A tyrosine on one of its helices is the landmark of this site on a YbjQ family protein from a Tissierellia bacterium. The binder is an antibody Fv. All structures and binding effects here are predicted by computation, and none comes from experiment.

Target: MYLTKNPYDPKTHKSLGVIVETVIISSSFRADFDVFLKSFTQNTLREYEKMLEEAYPEVVARARAKAHYLGAEGIFNVSVGFETMYPGVVLIHFSGDAVGSL

Starting design: VH: QVQLQESGPGLVKPSETLSLTCTVSGGSMSLISLVFGWIRQPPGKGLEWIGSINTSGGTSYNPSLKSRVTISVDTSKNQFSLKMNSMTAADTAVYYCARPLSVEVPLPPPVTIEFLEYWGQGTLVTVSS VL: QSALTQPPSVSGAPGQRVAISCTGSSAIISATNTVHWYQQLPRTAPKLLIYGKNYRPSGVPDRFSGSQSGTSASLVITGLQPEDEADYFCQSFDQSLGALVFGTGTKVTVL

Numbering runs sequentially along each chain, without an antibody numbering scheme. Binder residues are marked heavy-chain or light-chain, and unmarked residues are the target's. At the start, CDR-H1 lies along the strand from Val23 to Ser26, while CDR-H3 and the light chain meet the helix bearing Arg62, His68 and Tyr69. Each round is compared with the parent, the best design so far.

## Round 1

Q: What does heavy-chain p.Ser30Asn do in CDR-H1?

A: It is predicted to leave binding about the same, so the parent stays. The serine makes a backbone-to-backbone hydrogen bond with Ser26, whereas asparagine only grazes that strand and Glu54. Losing the bond has little apparent cost.

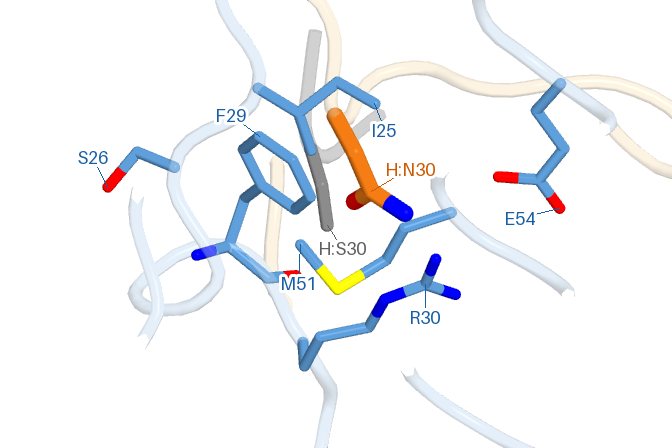
Heavy-chain p.Ser30Asn near target Ser26 and Glu54, with the old side chain gray, the new one orange and target residues blue. Each close-up shows one of several predicted models, with close polar atoms joined by dashes; the text counts only contacts that most of the models share.

## Round 2

Q: How does heavy-chain p.Ser28Gly fare with light-chain p.Tyr55Phe?

A: Predicted binding hardly moves, and neither is kept. Glycine preserves the backbone hydrogen bond to Glu54, which needs no side chain. In CDR-L2, phenylalanine still rests against His68 and adds a backbone hydrogen bond to it.

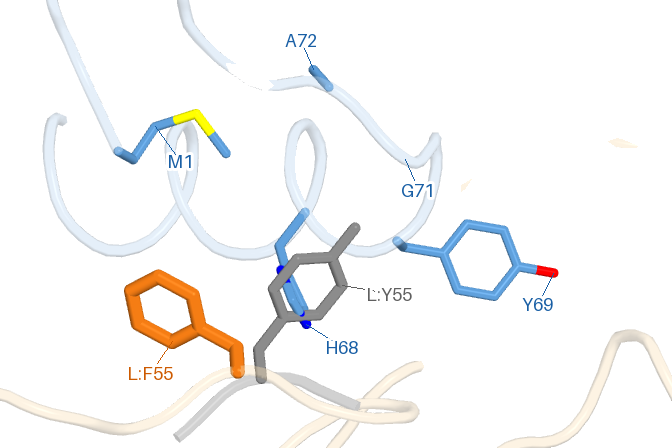
Light-chain p.Tyr55Phe beside target His68 and Tyr69.

## Round 3

Q: What about heavy-chain p.Val111Tyr with light-chain p.Tyr55Asn?

A: The pair is predicted to impair binding greatly and is dropped. The parent's valine brushes Tyr69 and its tyrosine lies against His68, but the variant cannot be placed reliably. Crowding in CDR-H3 or loss of the CDR-L2 ring could be responsible.

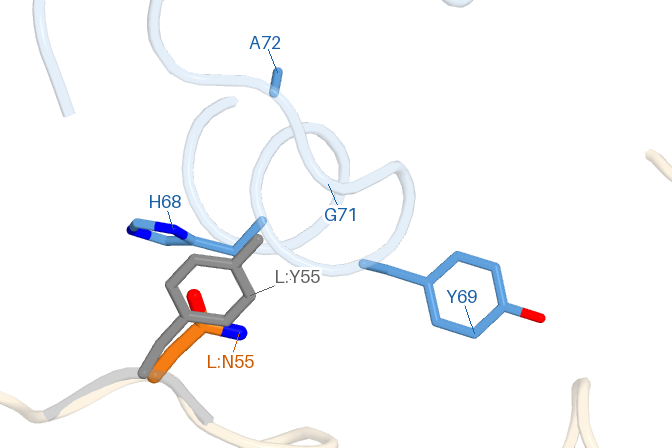
Light-chain p.Tyr55Asn, overlaid on the parent's pose, near target His68 and Tyr69.

## Round 4

Q: What follows from heavy-chain p.Leu31Ile and p.Glu117Gln?

A: Together they are predicted to improve binding, and both enter the parent. Leucine touches Val23, Ile25, Ala55 and Glu58, while isoleucine touches Val23, Glu54 and Ala55. Its branched shape may suit this niche between strand and helix. The glutamine, like the glutamate it replaces in CDR-H3, makes no lasting contact, but removing a negative charge could help near an acidic patch. Neither can be credited alone.

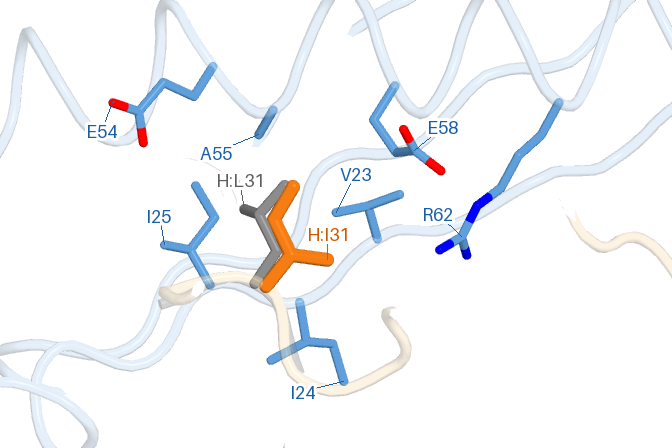
Heavy-chain p.Leu31Ile among target Val23, Glu54 and Ala55.

## Round 5

Q: How do heavy-chain p.Gly27Arg and p.Val103Pro turn out?

A: They are predicted to impair binding severely and are discarded. In the parent, the glycine backbone hydrogen-bonds to Glu54 and the valine leans on Arg62. The variant yields no trustworthy pose. Replacing glycine or introducing proline restricts the backbone, so either may distort its loop.

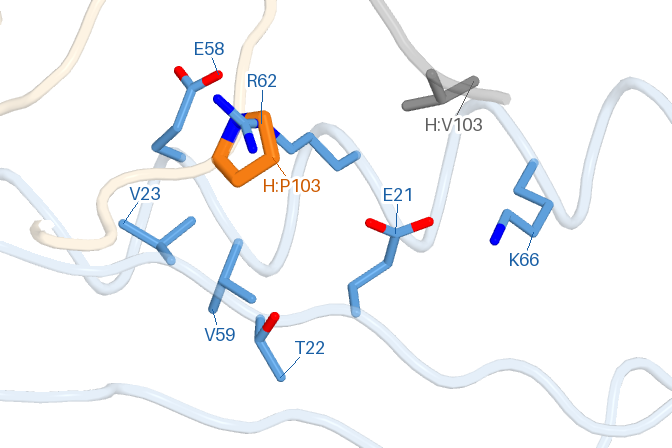
Heavy-chain p.Val103Pro, overlaid on the parent's pose, near target Arg62 and Lys66.

## Round 6

Q: What is the effect of light-chain p.Thr32Arg in CDR-L1?

A: This mutation is predicted to improve binding and joins the parent. Both residues hydrogen-bond to Tyr69 through their backbone, so no new arginine contact explains the gain. Nearby, light-chain Gly52 takes over from light-chain Tyr55 in making a backbone hydrogen bond to His68, and that tyrosine now meets Arg64. The benefit may come from reseating CDR-L2.

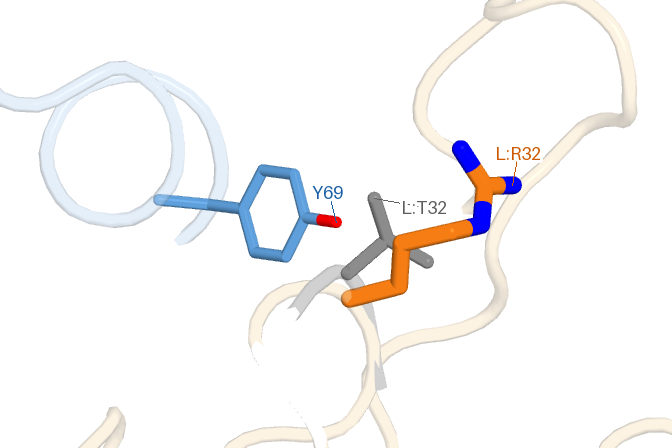
Light-chain p.Thr32Arg beside target Tyr69.

## Round 7

Q: What happens with heavy-chain p.Leu101Phe and p.Leu107Ala in CDR-H3?

A: The combination is predicted to impair binding, so the parent stands. Phenylalanine keeps leucine's contacts with Ala61 and Arg62 and reaches Ala65, but alanine gives up the contact with Tyr69. Light-chain Tyr55 also loses hold of Met1. Thinner cover around Tyr69 is one plausible cause, though the phenylalanine may contribute.

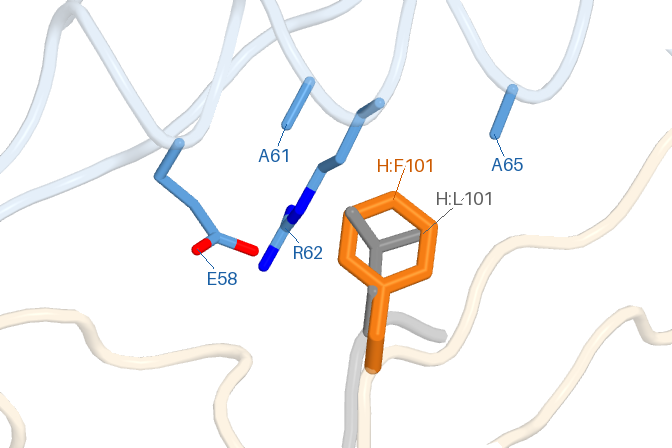
Heavy-chain p.Leu101Phe near target Ala61, Arg62 and Ala65.

## Round 8

Q: Where do heavy-chain p.Ser102Gln and light-chain p.Arg32Val lead?

A: They are predicted to impair binding sharply, and neither is kept. Glutamine, like serine, only skims Arg62, and valine retains the backbone bond to Tyr69. Elsewhere, despite some new contacts, heavy-chain Val111 leaves Tyr69, and light-chain Tyr55 loses Arg64 and its hydrogen bond to Met1. This fits an indirect role for the arginine without isolating it.

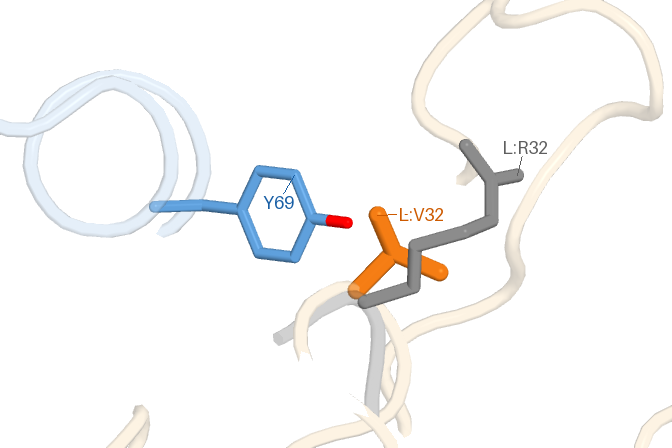
Light-chain p.Arg32Val beside target Tyr69.

## Round 9

Q: What comes of heavy-chain p.Ser30Arg with p.Ser33Gly?

A: Binding is predicted to stay level, and the parent remains. Arginine keeps the backbone bond to Ser26 and adds salt bridges to Glu47 and Glu54. Glycine forfeits serine's hydrogen bond to Arg62, and light-chain Tyr55 slips off Arg64. Gains and losses may cancel.

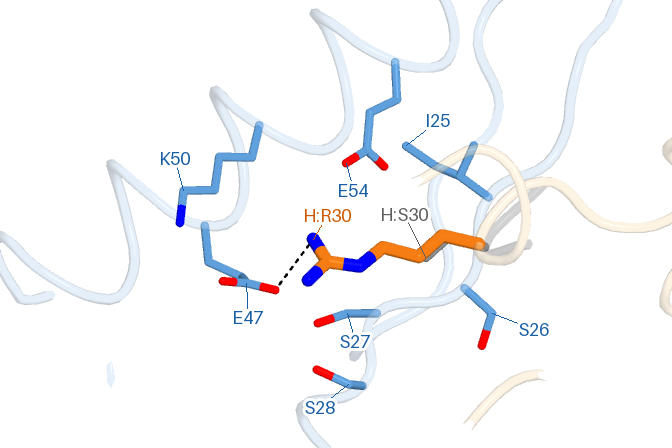
Heavy-chain p.Ser30Arg near target Ser26, Glu47 and Glu54.

## Round 10

Q: And heavy-chain p.Ser30Arg with p.Leu34Val?

A: This pair is also predicted to be neutral and is set aside. The same salt bridges form, but the shorter valine loses leucine's contact with Glu58 and only brushes Arg62. CDR-H1 neighbours shed contacts with Ser26, Ala55 and Arg62. Either those losses offset the bridges, or the bridges are worth little, as is common on protein surfaces.

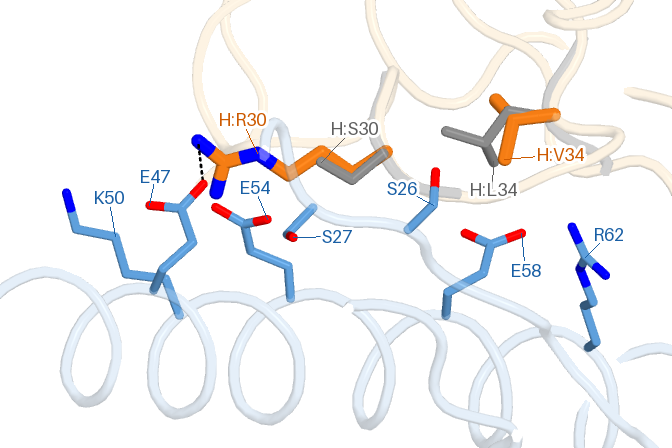
Heavy-chain p.Ser30Arg and p.Leu34Val near target Glu47, Glu54, Glu58 and Arg62.

## Round 11

Q: What do heavy-chain p.Gly26Ser and p.Glu104Thr bring?

A: The two are predicted to improve binding and are carried forward. Neither touches much: the CDR-H1 position trades a faint contact with Glu54 for one with Glu47, and the CDR-H3 position still grazes Lys66. However, heavy-chain Val2 now rests against Glu54, heavy-chain Ser25 hydrogen-bonds to it, and heavy-chain Ser30 meets Met51. A better seating of CDR-H1 and adjacent framework may explain the result, though the mutations' shares are unknown.

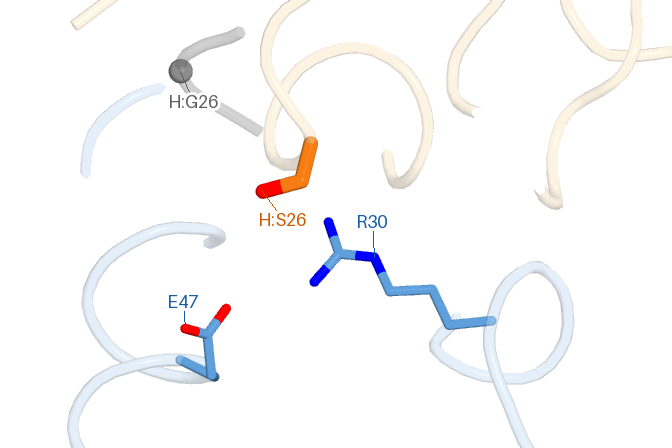
Heavy-chain p.Gly26Ser near target Arg30 and Glu47, with the old binder overlaid on the new pose.

## Round 12

Q: How does heavy-chain p.Ile31Trp compare?

A: It is predicted to impair binding, so isoleucine stays. Tryptophan adds Ile25 and Glu58 to the existing contacts, and heavy-chain Ser33 gains a backbone bond to Arg62. Yet Glu54 loses both its contact with heavy-chain Val2 and its salt bridge with heavy-chain Arg99. The large ring probably disturbs more than it contributes.

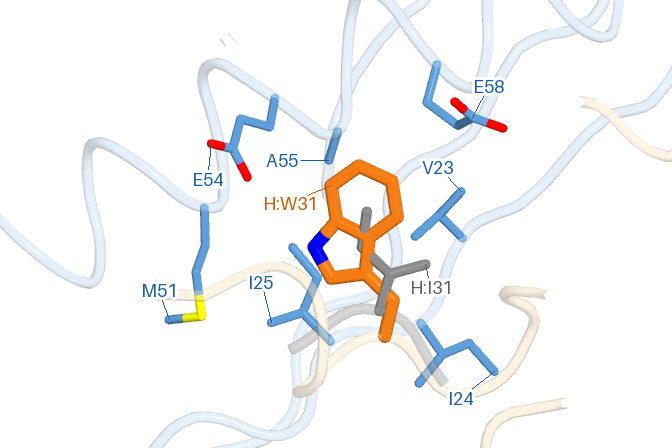
Heavy-chain p.Ile31Trp among target Val23, Ile25, Glu54, Ala55 and Glu58.

## Round 13

Q: What results from heavy-chain p.Arg99Ile and p.Val103Met?

A: They are predicted to impair binding heavily and are rejected. The parent's arginine forms salt bridges with Glu54 and Glu58, and its valine contacts Arg62. The variant's placement is too uncertain to read. Isoleucine cannot balance those acids, making it a likely cause, but the methionine cannot be cleared.

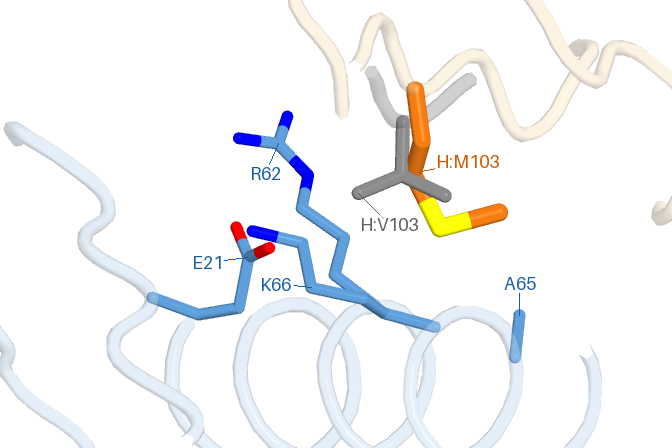
Heavy-chain p.Val103Met, overlaid on the parent's pose, near target Arg62 and Lys66.

## Round 14

Q: What does heavy-chain p.Ile113Trp do in CDR-H3?

A: It is predicted to impair binding greatly, and the parent holds. Tryptophan keeps isoleucine's contact with Tyr69 and reaches His68. But light-chain Arg32 and Thr34 both lose Tyr69, and heavy-chain Val2 loses Glu54. The added bulk seems to push CDR-L1 away.

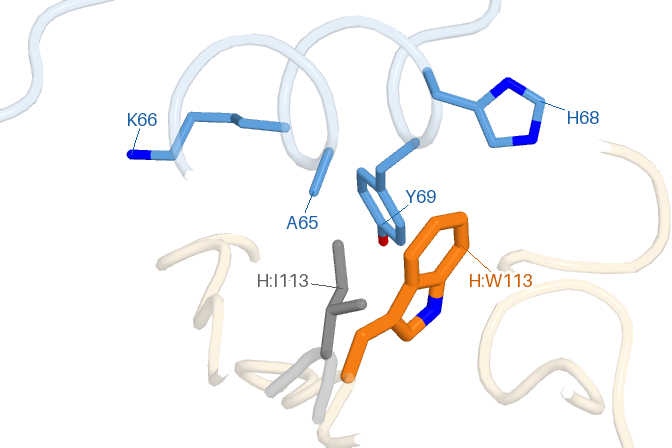
Heavy-chain p.Ile113Trp beside target His68 and Tyr69.

## Round 15

Q: What about heavy-chain p.Val111Trp?

A: This too is predicted to impair binding by a wide margin and is not kept. Both side chains lie against Tyr69, so the contacts do not explain the drop. Together with the tyrosine in round 3, it suggests that large rings fit poorly here.

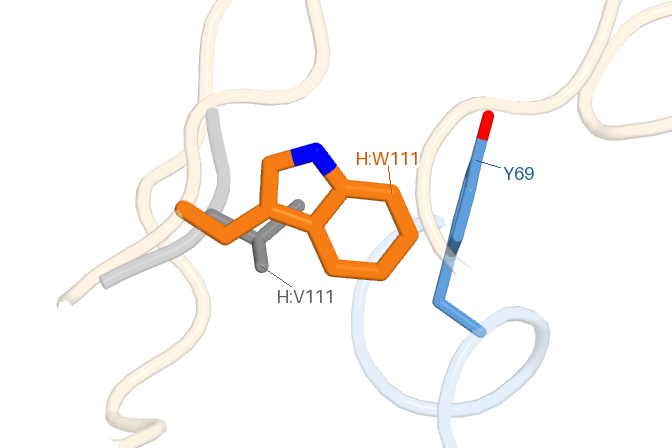
Heavy-chain p.Val111Trp beside target Tyr69.

## Round 16

Q: How do heavy-chain p.Ser30Gln and p.Leu101Ile fare?

A: Predicted binding is essentially unchanged, so neither is adopted. Glutamine keeps the Ser26 backbone bond and the Met51 contact, and adds packing against Ser26 and Arg30. Isoleucine meets Ala61 and Arg62 as leucine does, while light-chain Thr34 loses Tyr69.

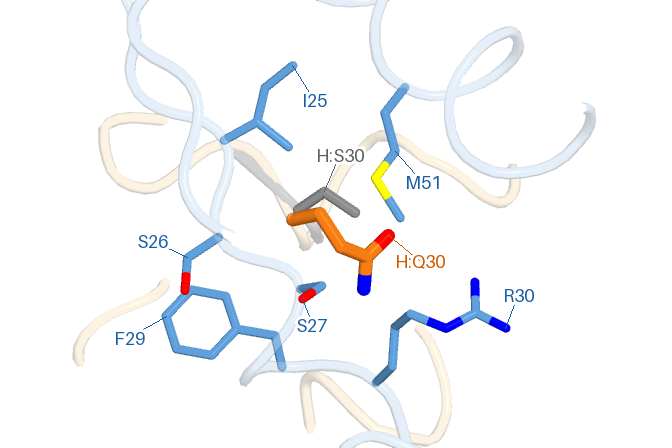
Heavy-chain p.Ser30Gln near target Ser26, Arg30 and Met51.

## What the target wants

The best design comes from round 11 and carries heavy-chain p.Gly26Ser, p.Leu31Ile, p.Glu104Thr and p.Glu117Gln, plus light-chain p.Thr32Arg. It is predicted to bind far better than the start, with a confidently modelled interface.

Final design: VH: QVQLQESGPGLVKPSETLSLTCTVSSGSMSIISLVFGWIRQPPGKGLEWIGSINTSGGTSYNPSLKSRVTISVDTSKNQFSLKMNSMTAADTAVYYCARPLSVTVPLPPPVTIEFLQYWGQGTLVTVSS VL: QSALTQPPSVSGAPGQRVAISCTGSSAIISARNTVHWYQQLPRTAPKLLIYGKNYRPSGVPDRFSGSQSGTSASLVITGLQPEDEADYFCQSFDQSLGALVFGTGTKVTVL

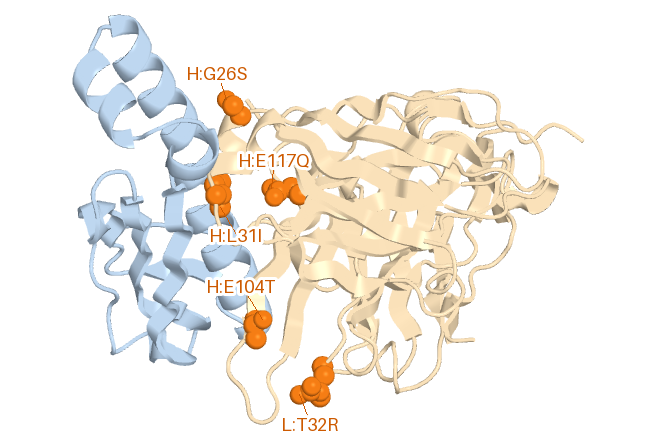
The final complex, with the target pale blue, the binder pale orange and side chains that differ from the start as orange spheres.

Around Tyr69, the predictions favor compact hydrophobic side chains at heavy-chain 105, 111 and 113, with arginine at light-chain 32. Beside His68, they favor an aromatic ring at light-chain 55. Medium aliphatic residues at heavy-chain 101 and 103 cover Ala61 and Arg62, and heavy-chain Arg99 supplies the positive charge for Glu54 and Glu58.

Along the strand, the models favor backbone pairing of CDR-H1 with Ile24 and Ser26, and isoleucine at heavy-chain 31 against Val23 and Ala55. Heavy-chain 30 accepts varied polar side chains without clear gain.

The clearest thing to avoid is tryptophan at heavy-chain 31, 111 or 113. Replacing heavy-chain Gly27, Arg99, Val103 or Leu107 also looks risky, though each is tested only in pairs. Extra contacts at one position can cost established ones elsewhere, and the predictions favor keeping the whole interface seated.